# Minibinder variants against an Enterococcus DUF1642 protein

A tryptophan stood out on the helical surface of our target, a DUF1642 domain-containing protein from Enterococcus. Every helix of the starting design, a 70-residue minibinder, touched it.

Target sequence: MKGLKQLISEKEKDLQSLENSLGLGFPIIEQAKTTRICYLQAELENLRTLDEQPELNENQKIVFDFLKNEFKRNDLQFTLWSFTEDVYERLEIGVSSLPHAEAWGKLKEKQKFEVLTVFARWGLEQEVVNEK

Starting binder: MTLEFVRRAFEGYPLEEQLKRYKGVKELLEKVRSILQENGLSSTHPIVRALSENISMLQEVIEEVEAKIN

Predicted starting complex, target first:
């Protein structure tokens, strides 16, 4: 089981080991090592970006808190269904104003990307801890 | 979440209203999935898979409701 910081540390160790072994094998093996090094570097950059996510604004926090709390009570599929059903009812029908649906509607597209990415990262950490 | 849950989600509405709601939710799920994939999450990422499974269930129910209307 592992969280985001542990996953980063494990990949850093793998990267260091590969880098330390460069130049010790046949050419085709060295090319494979270089390819894997590039992949690990790209993967680490993505993981570090997730770990250093900027603080969410008020509307993003409202969306994130709903998704987090719903996922703690239900599985991921139901969480995503429940969220989108609430958004549909607010945006298309104009029925009661739910805070997370209203907050989602106020987000710019980039802010939507950010909160979904933060939720996805948080969810992965919960799956590792909870063995889901 | 099961296909049976999706089938019963809008049972209190007339069939044409059910269809409209199923299509609306499916469209929003597709937008959420598109947002995540444009940000580099692969089709095998657990959240993208969950979205795709929900979208697939919705498409199946949409077809069932369309058949009842026609």
């Amino acid at each position: 089981m592992k969280g985001l910081k542990q996953l980063i540390s494990e990949k850093e160790k793998d990267l260091q080991s590969l880098e330390n072994s460069l130049g010790l094998g046949f050419p085709i093996i060295e090319q494979a090592k270089t390819t894997r090094i590039c992949y690990l570097q790209a993967e680490l950059e993505n993981l570090r970006t997730l770990d250093e996510q900027p603080e969410l604004n008020e509307n993003q926090k409202i969306v994130f808190d709903f998704l987090k709390n719903e996922f703690k009570r239900n599985d991921l599929q139901f969480t995503l269904w429940s969220f989108t059903e609430d958004v549909y009812e607010r945006l298309e029908i104009g029925v009661s104003s739910l805070p997370h649906a209203e907050a989602w509607g106020k987000l710019k597209e980039k802010q939507k990307f950010e909160v979904l990415t933060v939720f996805a990262r948080w969810g992965l950490e919960q799956e590792v801890v909870n063995e889901k | 979440m099961t296909l049976e849950f999706v089938r019963r989600a809008f049972e209190g509405y007339p069939l044409e209203e059910q269809l409209k709601r199923y299509k609306g939710v499916k469209e929003l799920l597709e937008k959420v999935r598109s947002i995540l994939q444009e940000n580099g999450l692969s089709s095998t990422h657990p959240i993208v898979r969950a979205l795709s499974e929900n979208i697939s269930m919705l498409q199946e129910v949409i077809e069932e409701v369309e058949a009842k209307i026609n």

That tryptophan was Trp81. Nearby, the target's Gln77 offered hydrogen bonds, while its Phe113 and Leu116 formed a hydrophobic patch farther along the site. All structures and binding changes here were predicted by computation, and none was observed experimentally.

1. L36I was predicted to be deleterious relative to the starting design. The binder's Leu36 had rested against target Leu116, and with isoleucine the complex could not be modelled reliably. Branching next to the backbone may have fitted this helical position poorly, and leucine stayed.

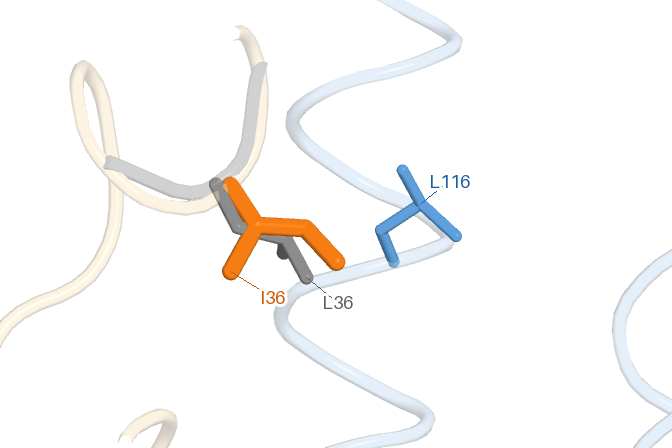
L36I beside target Leu116, with the old side chain gray, the new one orange and target residues blue. Only one of the repeated predictions is pictured each time, with dashes for its possible hydrogen bonds; only those that persist from model to model count as bonds in the text.

2. E38K gave a better predicted binder and was carried forward. Neither side chain held a steady contact with the target, so contacts did not explain the gain. Possibly a positive charge was more welcome near the target's Glu109.

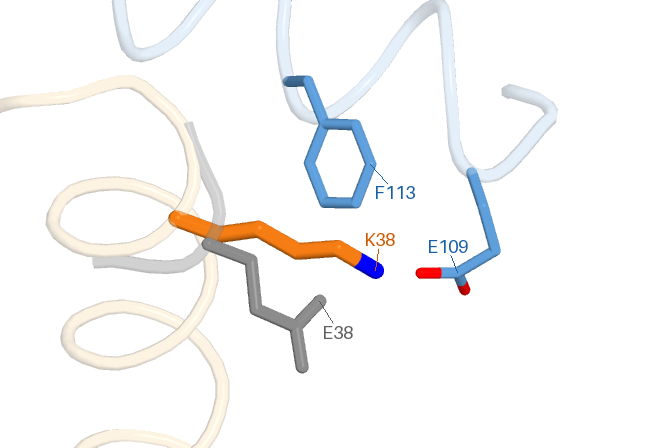
E38K with target Glu109 and Phe113.

3. L28Y, I35V and N54F together greatly underperformed the best design so far in silico, leaving no dependable binding mode. Leu28 and Ile35 had supplied hydrophobic contacts from the binder's second helix, while its Asn54 had hydrogen-bonded to the backbone and side chain of target Gln77. Phenylalanine's side chain cannot make those bonds, a plausible cost, though no single edit could be blamed.

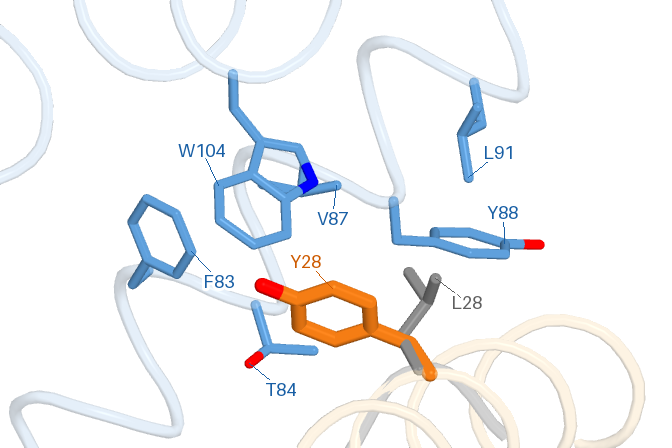
L28Y among target Thr84, Val87, Tyr88 and Leu91.

4. I35V alone was predicted to be neutral and was not kept. Valine still met target Phe113 and Leu116 and added Thr117, while the binder shifted and its Leu28 lost target Thr84 and Val87. This suggested that the previous mutant's trouble lay in its other edits or in the combination.

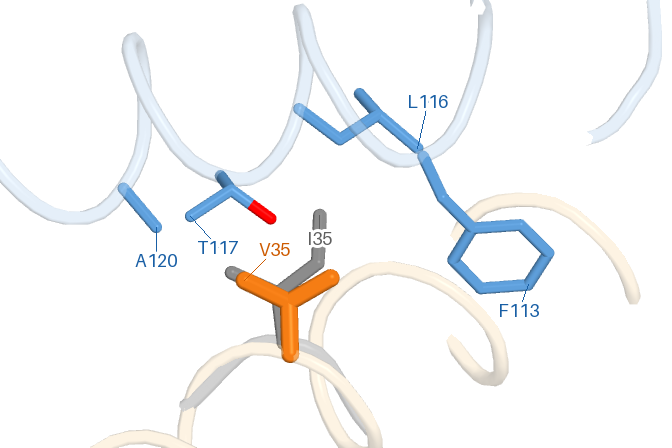
I35V with target Phe113, Leu116, Thr117 and Ala120.

5. With M1I, L28W and L36S, predicted binding was much weaker, and the binder's placement became uncertain. Its Met1 had lain against target Gln77, Phe78 and Trp81. Tryptophan may have crowded the space by target Val87 and Tyr88, and serine would cover Leu116 poorly, but these effects were not separated.

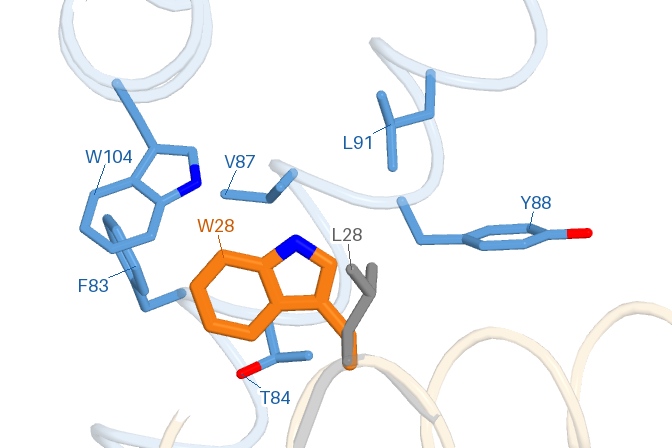
L28W among target Thr84, Val87, Tyr88 and Leu91.

6. A9I, R21I and K31H made a far poorer predicted binder, with no trustworthy model of the complex. The binder's Ala9 had touched target Trp81, and its Arg21 and Lys31 had formed salt bridges to target Glu89 and Glu109, respectively. Giving up those positive charges may have been costly.

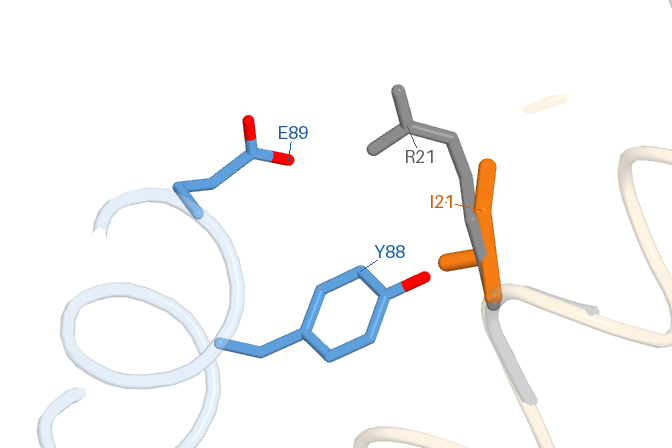
R21I with target Tyr88 and Glu89.

7. L29H was predicted to be strongly beneficial and joined E38K in the best design so far. Leucine, in the binder's second helix, had simply leaned on target Thr84. Histidine kept that contact, hydrogen-bonded to the threonine and reached Trp81, which the binder's Phe10 also touched again. A polar ring probably suited a spot between a hydroxyl group and an aromatic face, since it could engage both.

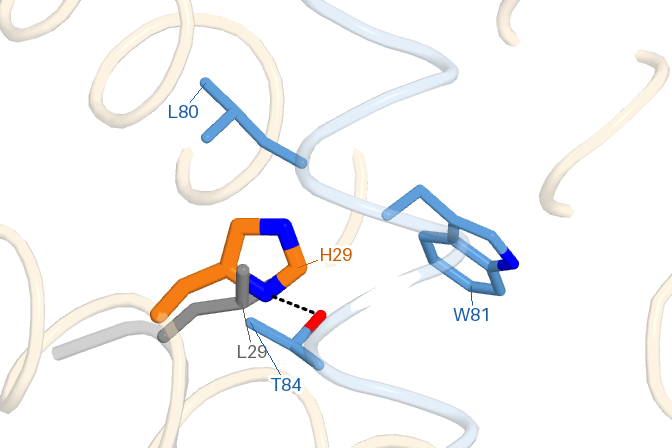
L29H with target Leu80, Trp81 and Thr84.

8. E53S left predicted binding essentially unchanged. In the binder's third helix, glutamate had lain against target Gln77, whereas serine hydrogen-bonded to it. A bond that competes with water can bring little net gain, which may have applied here. Glutamate was retained.

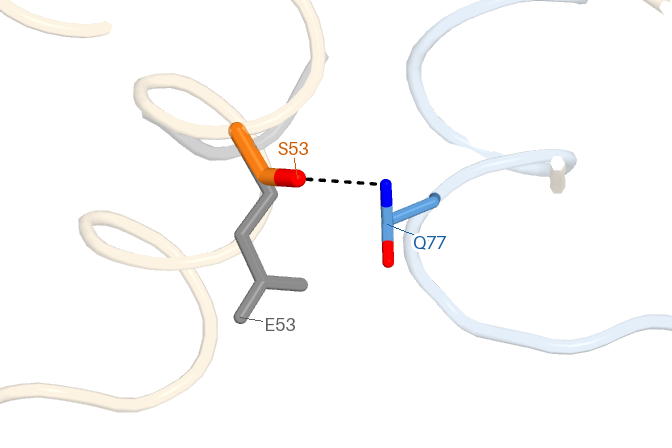
E53S beside target Gln77.

9. G24F underperformed by a wide margin in silico. Glycine had only grazed target Tyr88, and phenylalanine pressed against both Val87 and Tyr88. However, the binder's Val25 and Leu28 lost that tyrosine, and its Met1 lost a backbone hydrogen bond to target Asp75. The added ring apparently won its contacts by displacing useful ones.

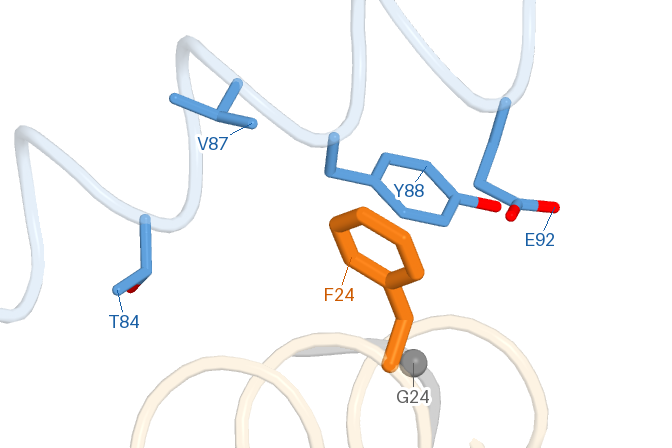
G24F with target Thr84, Val87, Tyr88 and Glu92.

10. L58P was neutral in the prediction and was set aside. Proline touched target Trp81 as leucine had. The binder's Asn54 gained that tryptophan, its Ala9 lost it, and its His29 no longer hydrogen-bonded to target Thr84. Proline usually strains a helix, so we should be wary of generalizing this tolerance.

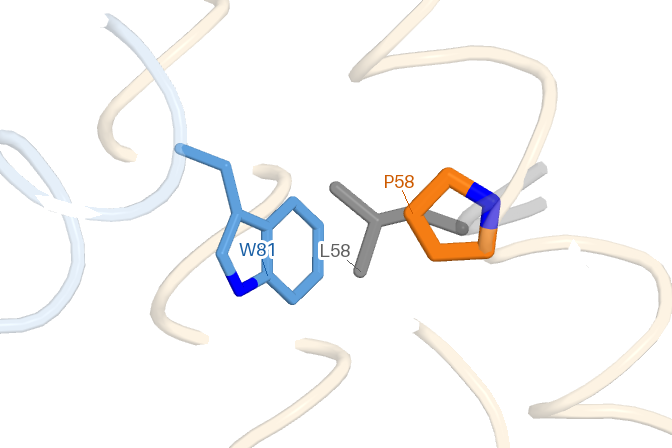
L58P beside target Trp81.

11. K20E made neither a better nor a poorer predicted binder. Lysine had only brushed target Tyr88 and Glu92, and glutamate brushed Tyr88 alone. These contacts were presumably too marginal for the charge reversal to matter, and lysine stayed.

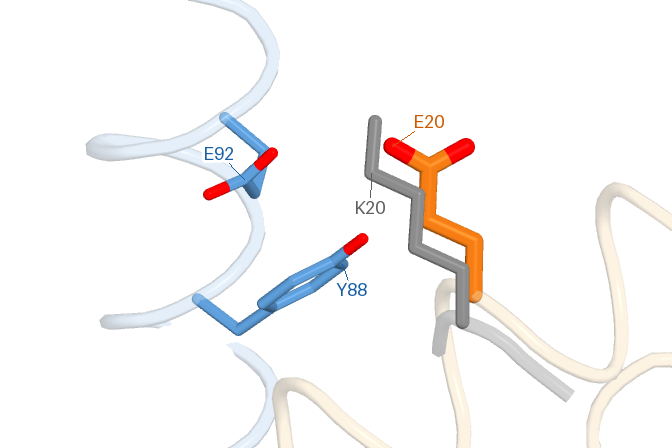
K20E with target Tyr88 and Glu92.

12. M1Q performed about as well as the best design so far in silico and was not adopted. Glutamine gave up the backbone hydrogen bond to target Asp75 and the contacts with Gln77, Phe78 and Trp81. The binder's Thr2 picked up Gln77, perhaps compensating in part. Despite its many neighbors, the terminal methionine seemed replaceable.

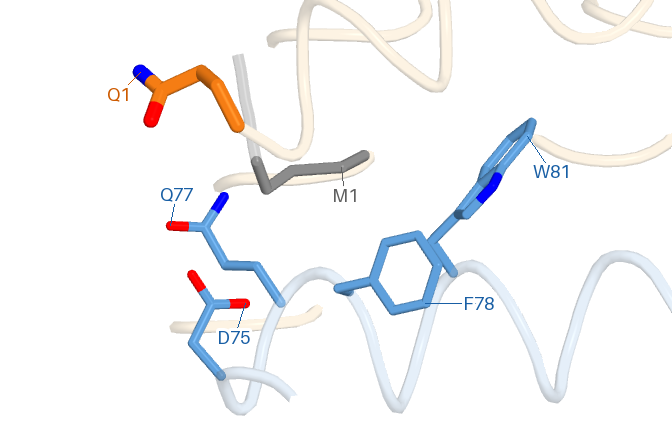
M1Q with target Asp75, Gln77, Phe78 and Trp81.

13. E63K was predicted to be neutral and was left behind. Neither residue at this position in the binder's third helix engaged the target steadily. The benefit of the same swap at position 38 therefore seemed to depend on location more than on overall charge.

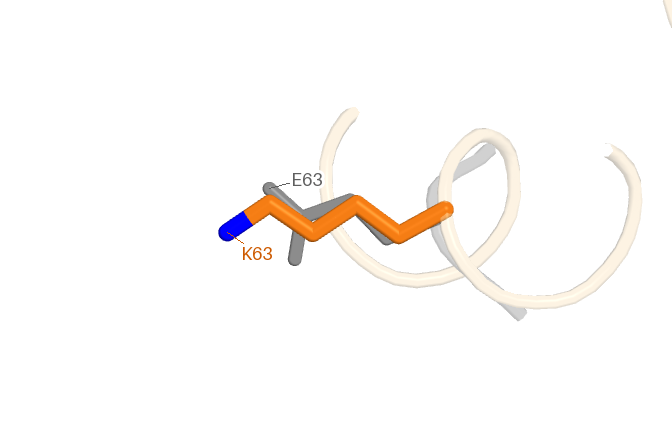
E63K, with no target residue close enough to draw.

14. Predicted binding was weaker with A50R. The binder's alanine had nestled against target Leu76 and Gln77, but arginine only skimmed Gln77 and Glu127. The binder shifted, exchanging several contacts and losing the hydrogen bond to target Asp75. A long, charged side chain probably could not fit where the helices approached so closely.

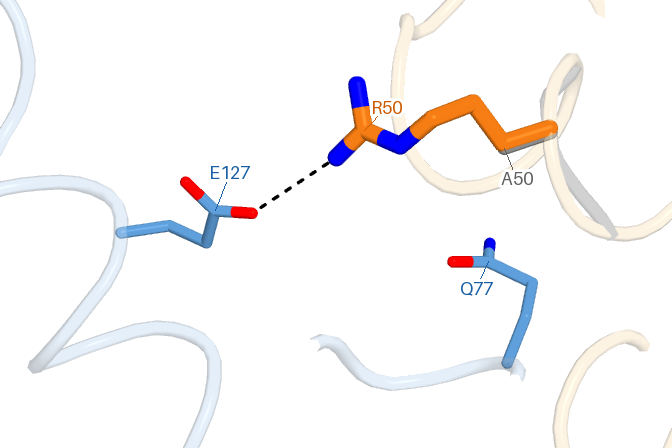
A50R with target Gln77 and Glu127.

15. A9I on its own had no appreciable effect on predicted binding, so alanine remained. Isoleucine still touched target Trp81, while the binder's Phe10 lost it, perhaps an even trade. This pointed to R21I, K31H or the combination as the source of the sixth mutant's decline.

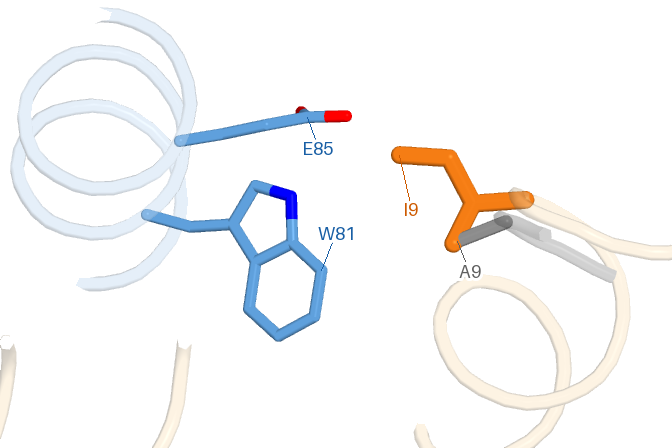
A9I with target Trp81 and Glu85.

16. F5W, E53S and M57L were together predicted to be neutral and were not carried forward. Tryptophan covered target Phe78 and Trp81 as phenylalanine had, serine again hydrogen-bonded to Gln77, and leucine, like methionine, scarcely reached that glutamine. The new side chains seemed to do much the same work as the old.

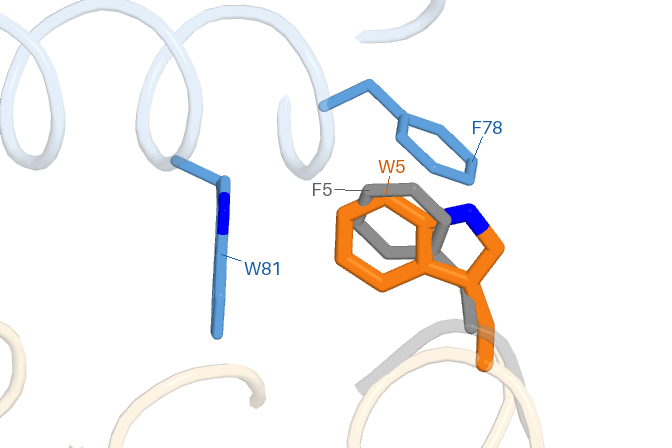
F5W with target Phe78 and Trp81.

17. V32L, H45M and L58I outperformed the best design so far in silico, and all were kept. Binder position 32 moved from target Leu116 to Thr84 and Trp104, while position 58 stayed on Trp81. In the binder's loop, methionine retained target Leu124 and added Asn46 and Leu50, and the neighboring Leu41 gained target Asn46 and Thr49. Longer nonpolar side chains may have broadened the interface, although no edit could be credited individually.

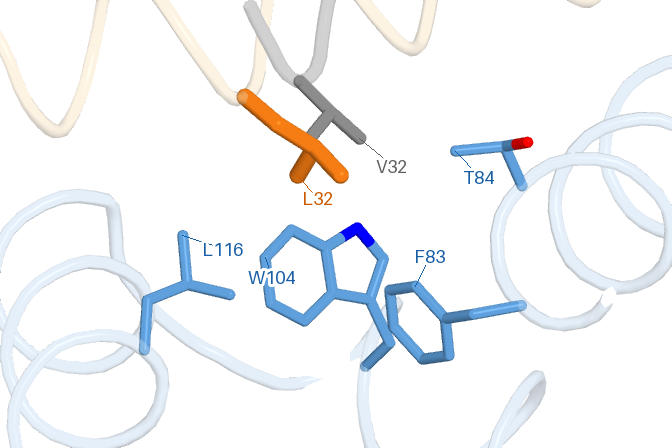
V32L with target Phe83, Thr84, Trp104 and Leu116.

18. F10N, K20L and L28V yielded a comparable predicted binder, which was not kept. Asparagine lost the contact with target Trp81, and leucine gave up the salt bridge that binder Lys20 had by now formed with target Glu92. Valine preserved contacts with target Thr84, Val87 and Tyr88 but fell short of Leu91. The lost interactions were apparently dispensable in this combination.

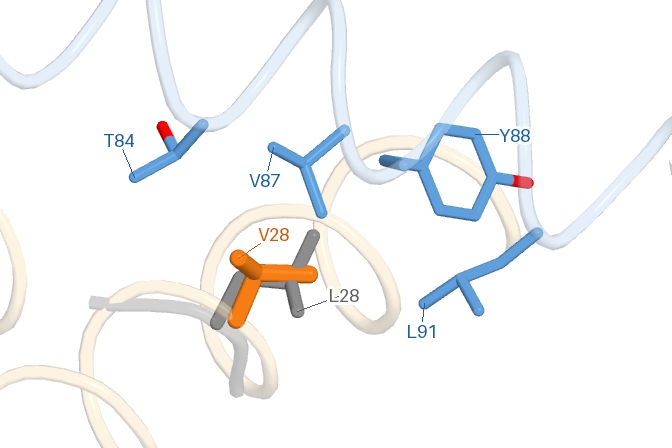
L28V with target Thr84, Val87, Tyr88 and Leu91.

The best design overall was the seventeenth mutant, carrying L29H, V32L, E38K, H45M and L58I. It was a far better predicted binder than the start, and its interface was modelled with confidence.

Final binder: MTLEFVRRAFEGYPLEEQLKRYKGVKELHEKLRSILQKNGLSSTMPIVRALSENISMIQEVIEEVEAKIN

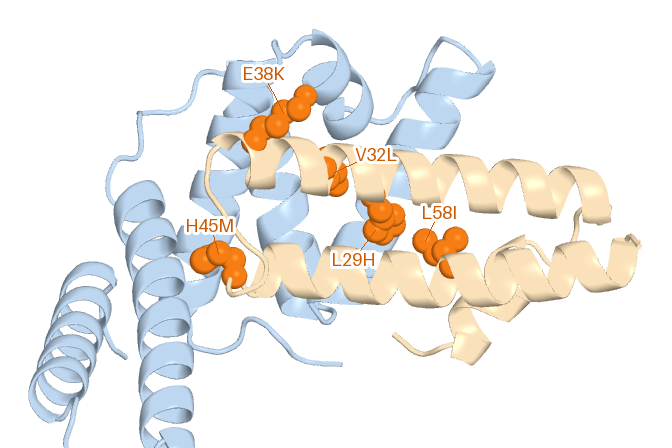
The final complex, with the target pale blue, the binder pale orange and side chains that differ from the start as orange spheres.

So what did this target want? The predictions favored nonpolar side chains around its Trp81, supplied by binder positions such as 5, 6, 25 and 58, with some freedom of shape at 5 and 58. They favored hydrogen-bonding partners amid that packing, most clearly binder His29 for target Thr84, and probably binder Asn54 for target Gln77. Along the binder's second helix, they favored medium-sized aliphatic residues at 28, 32 and 35, leucine at 36, lysine at 38 and possibly arginine at 21, opposite target Glu89. Methionine at binder position 45 belonged to a favored combination that extended the interface toward target Asn46 and Leu50.

The predictions argued against bulk at the binder's Gly24 and Ala50 and against branching near the backbone at 36. Less certainly, because those edits came in groups, they also disfavored large aromatics at 28 and the loss of the binder's Arg21 or Asn54.